# Reading a minibinder's interface with a DUF2732 protein

The target is the DUF2732 domain-containing protein from Enterobacterales.

Target sequence: MKSFPDPIFTPVAENIKANREDERKTLLDGFAYRLRTISHKALRQKMTPTEIYHLLNGEAERIENEAGELNHV

Starting minibinder: GPAEALRAALARLEAIEDAVSDFVDSDEDDLEVVLRESGRVFSAVGDFVQSLRADPLVSSDTKLEIFDRLGRARISFLKALIRKVKKAMQ

Co-folded model of the target and the binder:
């Protein structure tokens, strides 16, 4: 049977899709929160560009790790 | 109804994608302005994701497509923000 590369039943496929939706939502919520927090902190505490740069690079690394995890699903 | 909910969600997504494109292409070099603009975009993303997560009128497949597009937009946006902050260091 060429149409069966994988014995995933419909209930399993629906659970996988729901989990992917929740995962993406969680990552986007966290991203929005952390970057909003960084922006407010930078402005109010007059962070130096160097400090801001390091925080933002940390977020870029987080996103690349998250994208790698999403690609494995 | 469902058609209106879909249309509204896609319009908000496109507005965010347009705001990201404008930010990426901007020559604005005042870091305070750049940070304020970024804060507005981050808030719009967070608000949109929150409102979309519980919307029963938008299908799961559509939500996944929207979230994937938001994911790509946030990557472009963050890279541009890092580039602009790096220029301010010089």

All structures and effects on binding described here are computed predictions, presumably reasonable estimates, and none has been measured.

## Along helix 3

Round 1 combines Ser60Lys and Arg74Met, both in the binder's helix 3, and the pair is predicted to destabilize the complex. In the starting design, Ser60 hydrogen-bonds to target Glu21, while Arg74 lies against target Phe31 and Ile63 and forms a salt bridge with target Glu66. Lys60 still touches Glu21 but lacks the hydrogen bond, and Met74 keeps only Phe31. Packing also shifts around binder Phe42, Leu78 and Ile82. The lost polar interactions are a plausible cost, though neither mutation can be singled out. The starting design remains the incumbent, the best design so far.

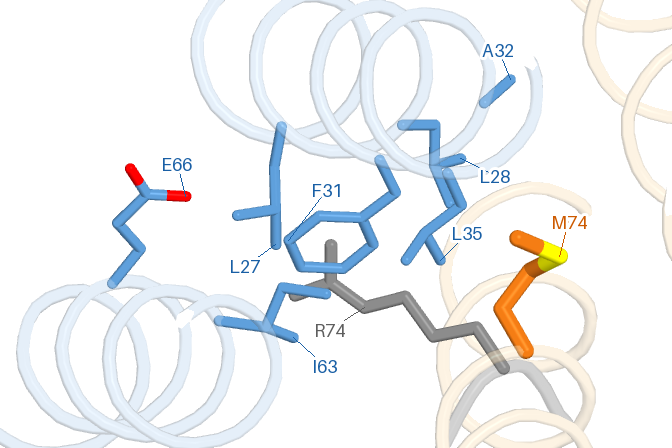
Arg74Met is shown with the old side chain in gray, the new one in orange, and target residues including Phe31, Ile63 and Glu66 in blue. In every panel, a dashed line is a polar contact in that particular model; the text counts only contacts that most of the models share.

Round 2 tries Ser60Asp alone, which is predicted to be very harmful. The variant cannot be placed reliably on the target, so there are no new contacts to inspect. The old ones suggest a reason: serine can donate a hydrogen bond to target Glu21, whereas aspartate would confront that glutamate with another negative charge. Ser60 stays.

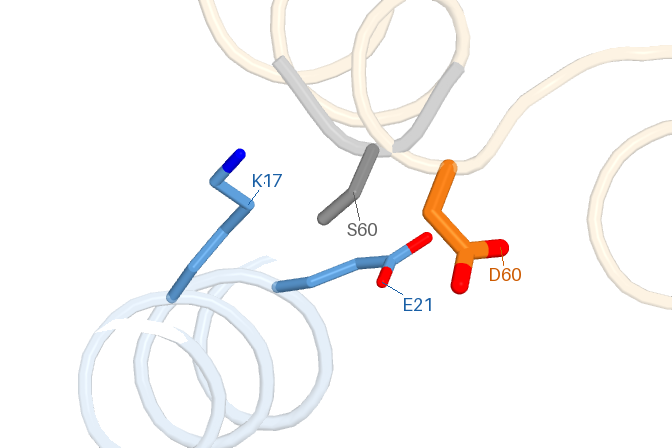
Ser60Asp is shown with target Lys17 and Glu21.

In round 3, Leu81Val is predicted to destabilize the complex. Leu81, toward the far end of helix 3, rests against target Leu56, which valine only grazes. Binder Ala88 also loses touch with target Pro49, although binder Leu35 picks up target Ile52. Valine is hydrophobic too but is a carbon smaller, so reach probably matters here. The incumbent keeps its leucine.

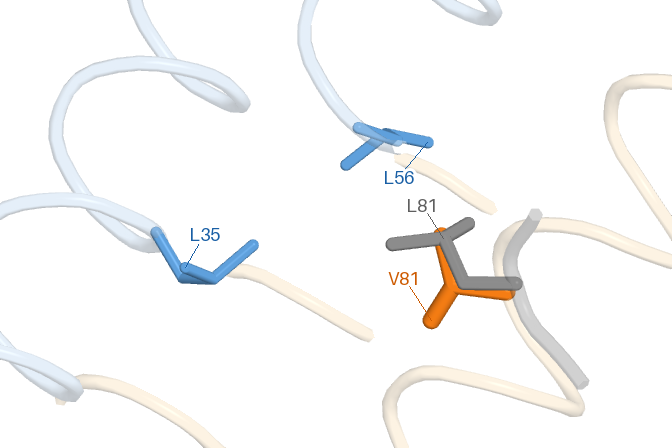
Leu81Val is shown with target Leu35 and Leu56.

Round 4 makes Arg74Trp, and the prediction is a strongly destabilized complex. No dependable bound arrangement emerges. Arginine does two jobs here: its flexible stem covers target Phe31 and Ile63, and its charged tip pairs with target Glu66. Tryptophan, like the earlier methionine, cannot make that salt bridge, and its rigid rings may also be hard to accommodate. The mutation is dropped.

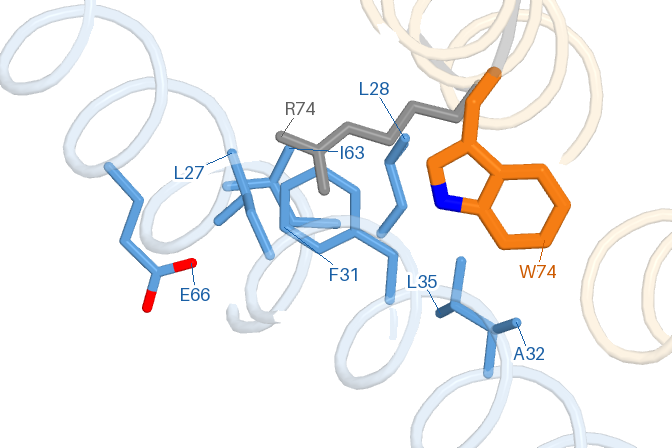
Arg74Trp is shown among target residues including Phe31, Ile63 and Glu66.

Round 5 reverses a charge with Lys63Glu, which is predicted to be harmful. Lys63, early in helix 3, forms a salt bridge with target Glu21. Glutamate puts a like charge beside Glu21 and pairs with target Lys25 instead. Binder Ser60 loses its hydrogen bond, and binder Leu64 leaves target Arg20. The new salt bridge apparently cannot make up for the disruption around Glu21, even with binder Arg53 no longer close to the like-charged Lys25. Lys63 is retained.

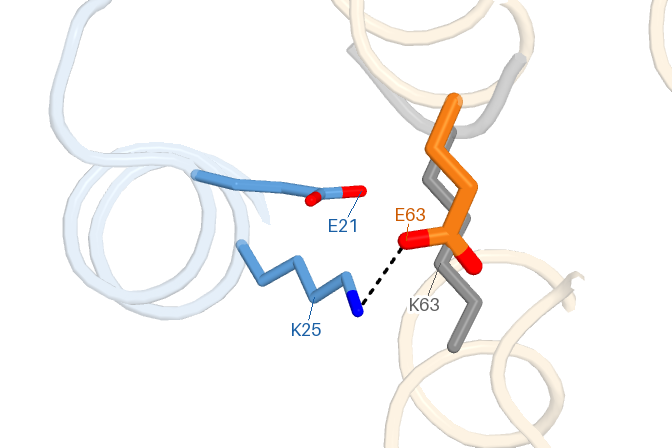
Lys63Glu is shown with target Glu21 and Lys25, with the old binder superimposed on the new pose.

## The first half of helix 2

Round 6 introduces Ser43Gly, which is predicted to stabilize the complex greatly. Position 43, near the middle of helix 2, only brushes target Arg36 with either residue, and the differences appear elsewhere. Binder Phe42 trades target Arg36 for target Ala32, binder Val45 also reaches Ala32, and binder Leu78 gains target Phe31. Glycine usually costs a helix some stability, but removing the side chain may let this one settle more snugly against the target. The variant becomes the incumbent.

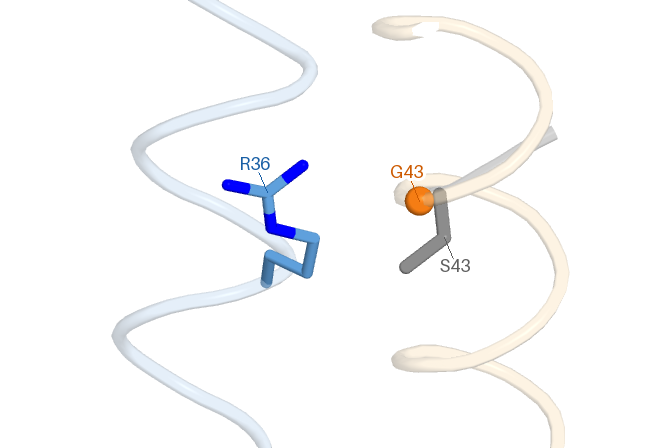
Ser43Gly is shown beside target Arg36.

Round 7 brings Val34Asn, and it is predicted to be helpful. This exchanges a branched hydrophobic side chain for a polar amide early in helix 2. Neither makes a consistent contact with the target, so the contacts do not explain the result. Asn34 is carried forward with Gly43.

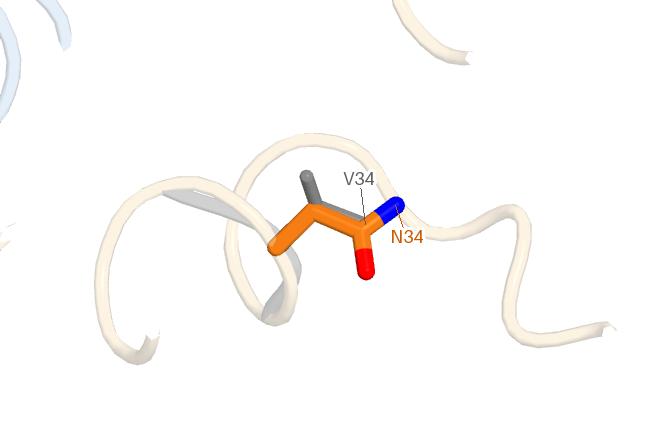
Val34Asn is shown with no target residue near enough to draw.

In round 8, Ser38Met is predicted to be harmless, leaving stability about where it was. Binder Ser38 hydrogen-bonds to target Ser39. Methionine gives up that bond and lies across target Leu35, Ile38 and Ser39, while binder Phe67 loses contact with target Glu21. The added nonpolar packing seems roughly to balance the losses. With no clear gain, the incumbent keeps Ser38.

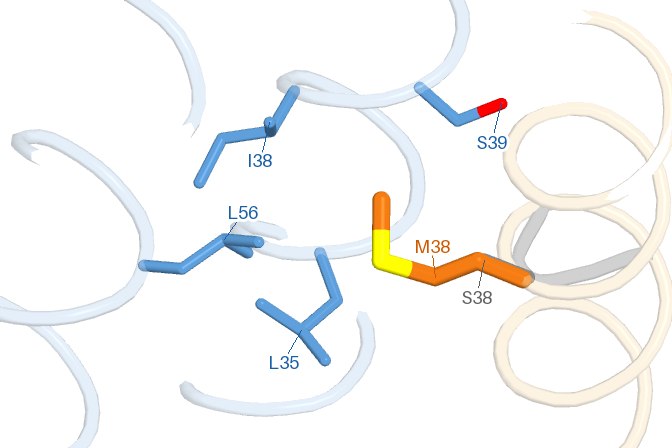
Ser38Met is shown with target Leu35, Ile38, Ser39 and Leu56.

## The hydrophobic face of helix 3

Round 9 pairs Leu78Lys with Val85Tyr, a combination predicted to be severely harmful. In the incumbent, Leu78 sits among target Phe31, Leu56, Glu59 and Ala60, and Val85 among target Pro49, Ile52, Tyr53 and Leu56. How the variant would sit on the target is uncertain. Lysine might bury a charge in largely nonpolar surroundings, and tyrosine might overfill a space suited to valine. Either could be responsible, and both are discarded.

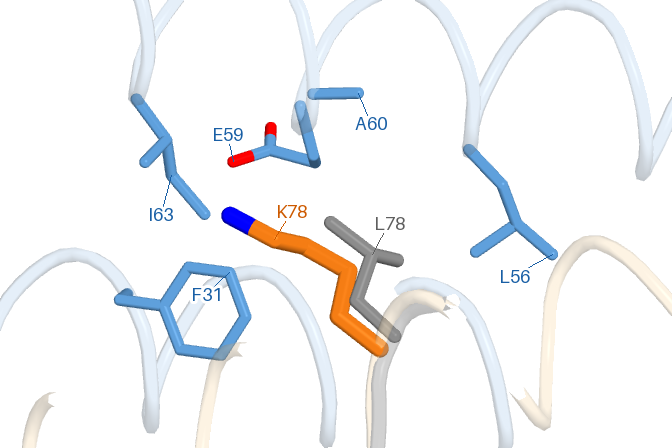
Leu78Lys is shown with target Phe31, Leu56, Glu59, Ala60 and Ile63, with the variant superimposed on the earlier design's pose.

Round 10 tests Phe67His and Leu81Gly, which together are predicted to destabilize the complex sharply. The variant has no trustworthy placement to examine. Binder Phe67 normally spreads over target Leu28 and the long side chains of target Glu21, Arg24 and Lys25, and the smaller, more polar histidine may cover them poorly. Glycine removes the side chain that reaches target Leu56. That would fit the Leu81Val result, but the two effects cannot be separated here. The incumbent is unchanged.

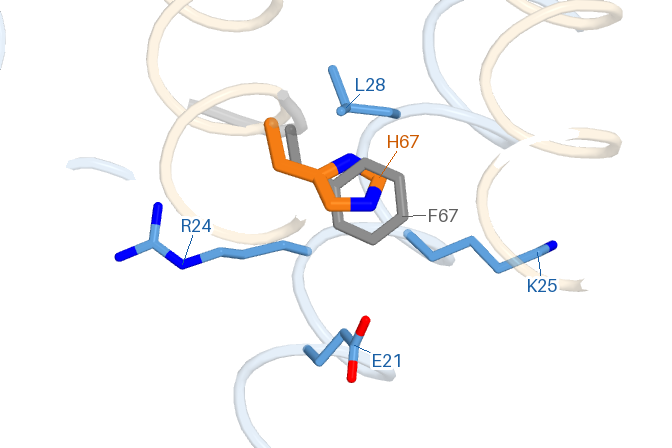
Phe67His is shown with target Glu21, Arg24, Lys25 and Leu28.

## The end of helix 2

Round 11 combines Gln50Arg and Arg53Gly, and the pair is predicted to stabilize the complex. Binder Gln50 hardly reaches target Asp29, whereas Arg50 lies against it and forms a salt bridge. Binder Arg53 presses a positive charge against target Lys25, and glycine removes that charge, leaving only glancing contact with target Glu21 and Lys25. Farther away, binder Arg36 gains contact with target Leu43.

In effect, an arginine moves from beside a like charge to beside an opposite one. Added attraction and relieved repulsion are both plausible contributors, but neither mutation is tested alone. Both enter the incumbent.

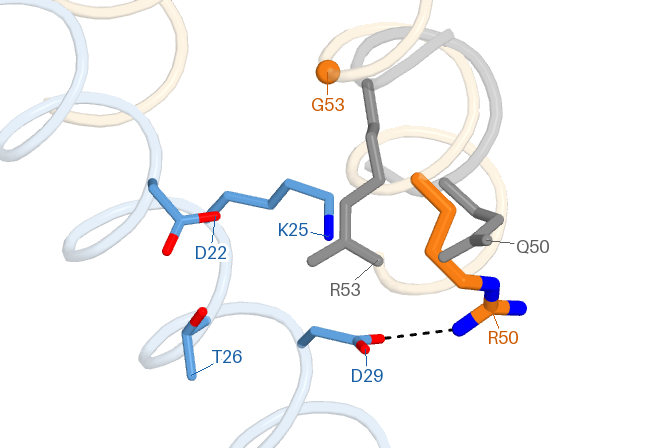
Gln50Arg and Arg53Gly are shown with target Asp22, Lys25, Thr26 and Asp29.

## The middle and end of helix 3

In round 12, Phe67Asp and Met89His are together predicted to be very harmful. The incumbent's Phe67 covers target Arg24, Lys25 and Leu28, and its Met89 meets target Pro49, Thr50 and Tyr53. The variant yields no reliable bound structure. Aspartate might look suitable near arginine and lysine, but their hydrocarbon stems, together with Leu28, can offer a good surface for an aromatic ring. Losing that packing may be costly, as may the more polar residue at position 89. Neither mutation is kept.

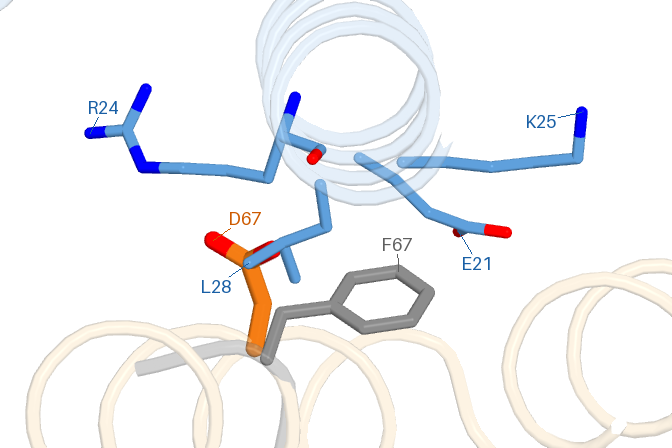
Phe67Asp is shown with target Glu21, Arg24, Lys25 and Leu28, with the variant overlaid on the earlier design's pose.

Round 13 makes Leu81Ile, and the predicted effect is neutral. Isoleucine contacts target Leu56 as leucine does. The comparison with valine is useful: both branch next to the backbone, but only isoleucine matches leucine's size. This suggests that position 81 depends more on bulk and reach than on branching. Leu81 stays.

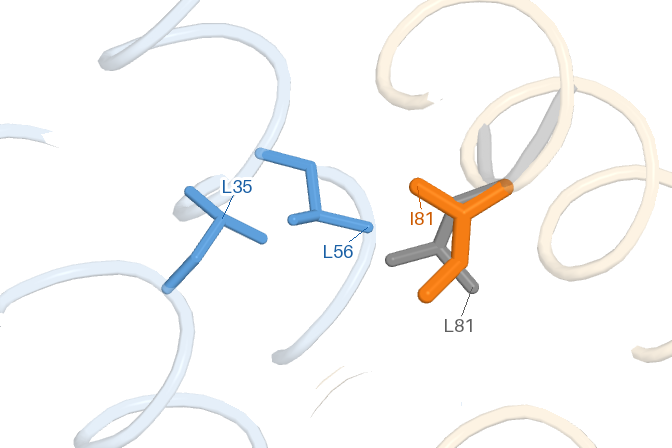
Leu81Ile is shown with target Leu35 and Leu56.

Round 14 tries the reverse exchange next door, Ile82Leu, which is predicted to be harmless. Both side chains lie against target Tyr53 and Leu56, so this patch appears to accept either shape of a similarly sized hydrophobic residue. Leucine offers no clear advantage, and the incumbent retains Ile82.

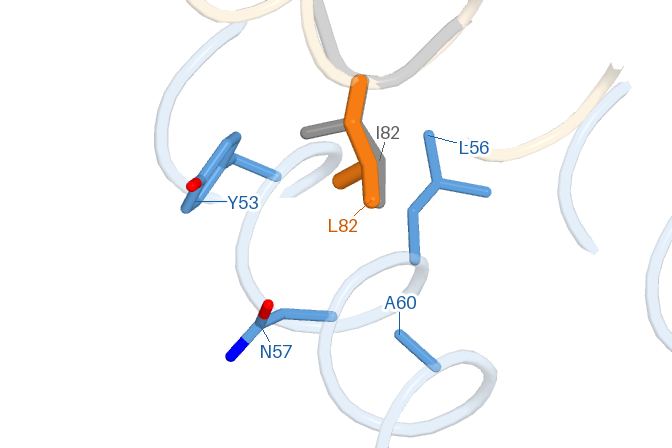
Ile82Leu is shown with target Tyr53, Leu56, Asn57 and Ala60.

In round 15, Gly71Ser is predicted neither to stabilize nor to destabilize the complex appreciably. Both residues merely skim target Leu28, so there seems to be room for a small side chain but little for it to do. Position 43 has similarly faint contact yet responds strongly to the choice between these same residues, so a residue's own contacts are an incomplete guide. Gly71 remains.

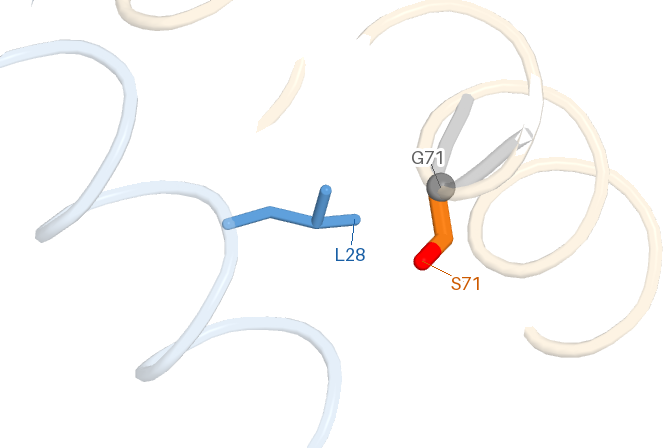
Gly71Ser is shown beside target Leu28.

Round 16 introduces Leu78Tyr, which is predicted to destabilize the complex greatly. Tyrosine keeps leucine's contacts with target Phe31, Leu56, Glu59 and Ala60, adds target Ile63, and hydrogen-bonds to the backbone of Leu56 and Ala60. Meanwhile, binder Arg74 loses target Ile63, and binder Phe42 returns to target Arg36. These contacts do not readily explain so large a penalty. Perhaps the bigger ring crowds the site, or its hydroxyl is costly to bury. More contact need not mean a better fit, and Leu78 is kept.

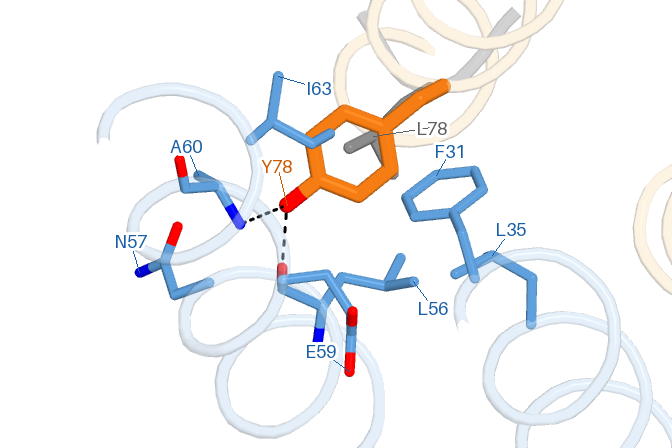
Leu78Tyr is shown among target residues including Phe31, Leu56, Glu59, Ala60 and Ile63.

## The whole interface

The best design overall is the incumbent from round 11, carrying Val34Asn, Ser43Gly, Gln50Arg and Arg53Gly. Its interface is modelled with confidence, and it is predicted to form a much more stable complex than the starting design.

Final sequence: GPAEALRAALARLEAIEDAVSDFVDSDEDDLEVNLRESGRVFGAVGDFVRSLGADPLVSSDTKLEIFDRLGRARISFLKALIRKVKKAMQ

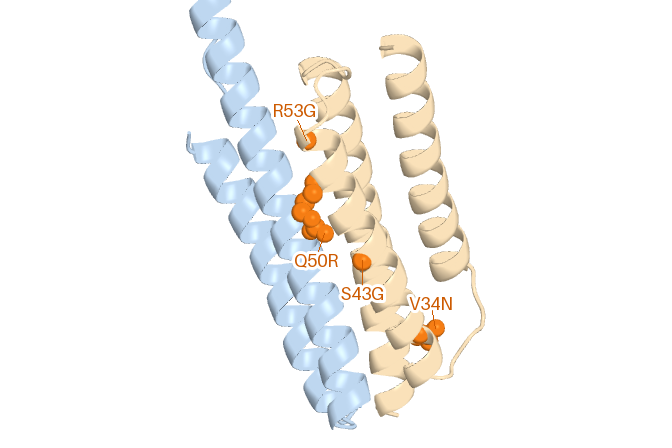
The final complex is shown with the target in pale blue, the binder in pale orange, and the side chains that differ from the start as orange spheres.

Against this target, the predictions favor a closely fitted hydrophobic face on helix 3, running through binder Phe67, Leu78, Leu81, Ile82, Val85 and Met89. Leucine is preferred to tyrosine at position 78. Leucine and isoleucine both serve at 81 and 82, while valine appears too small at 81. The case for an aromatic ring at 67, a compact nonpolar residue at 85 and methionine at 89 is less direct, since each changes only alongside another mutation.

On helix 2, binder Leu35, Phe42, Val45 and Val49 supply much of the modelled packing. The predictions strongly favor glycine over serine at 43, accept serine or methionine at 38, and prefer asparagine to valine at 34 for reasons that remain unclear.

Around these nonpolar surfaces, they favor complementary polar partners: binder Ser60 and Lys63 for target Glu21, binder Arg74 for target Glu66, and binder Arg50, in combination with Gly53, for target Asp29. They argue against acidic residues near target Glu21, probably against a positive charge beside target Lys25, and against markedly changing the size or polarity of the hydrophobic side chains on helix 3.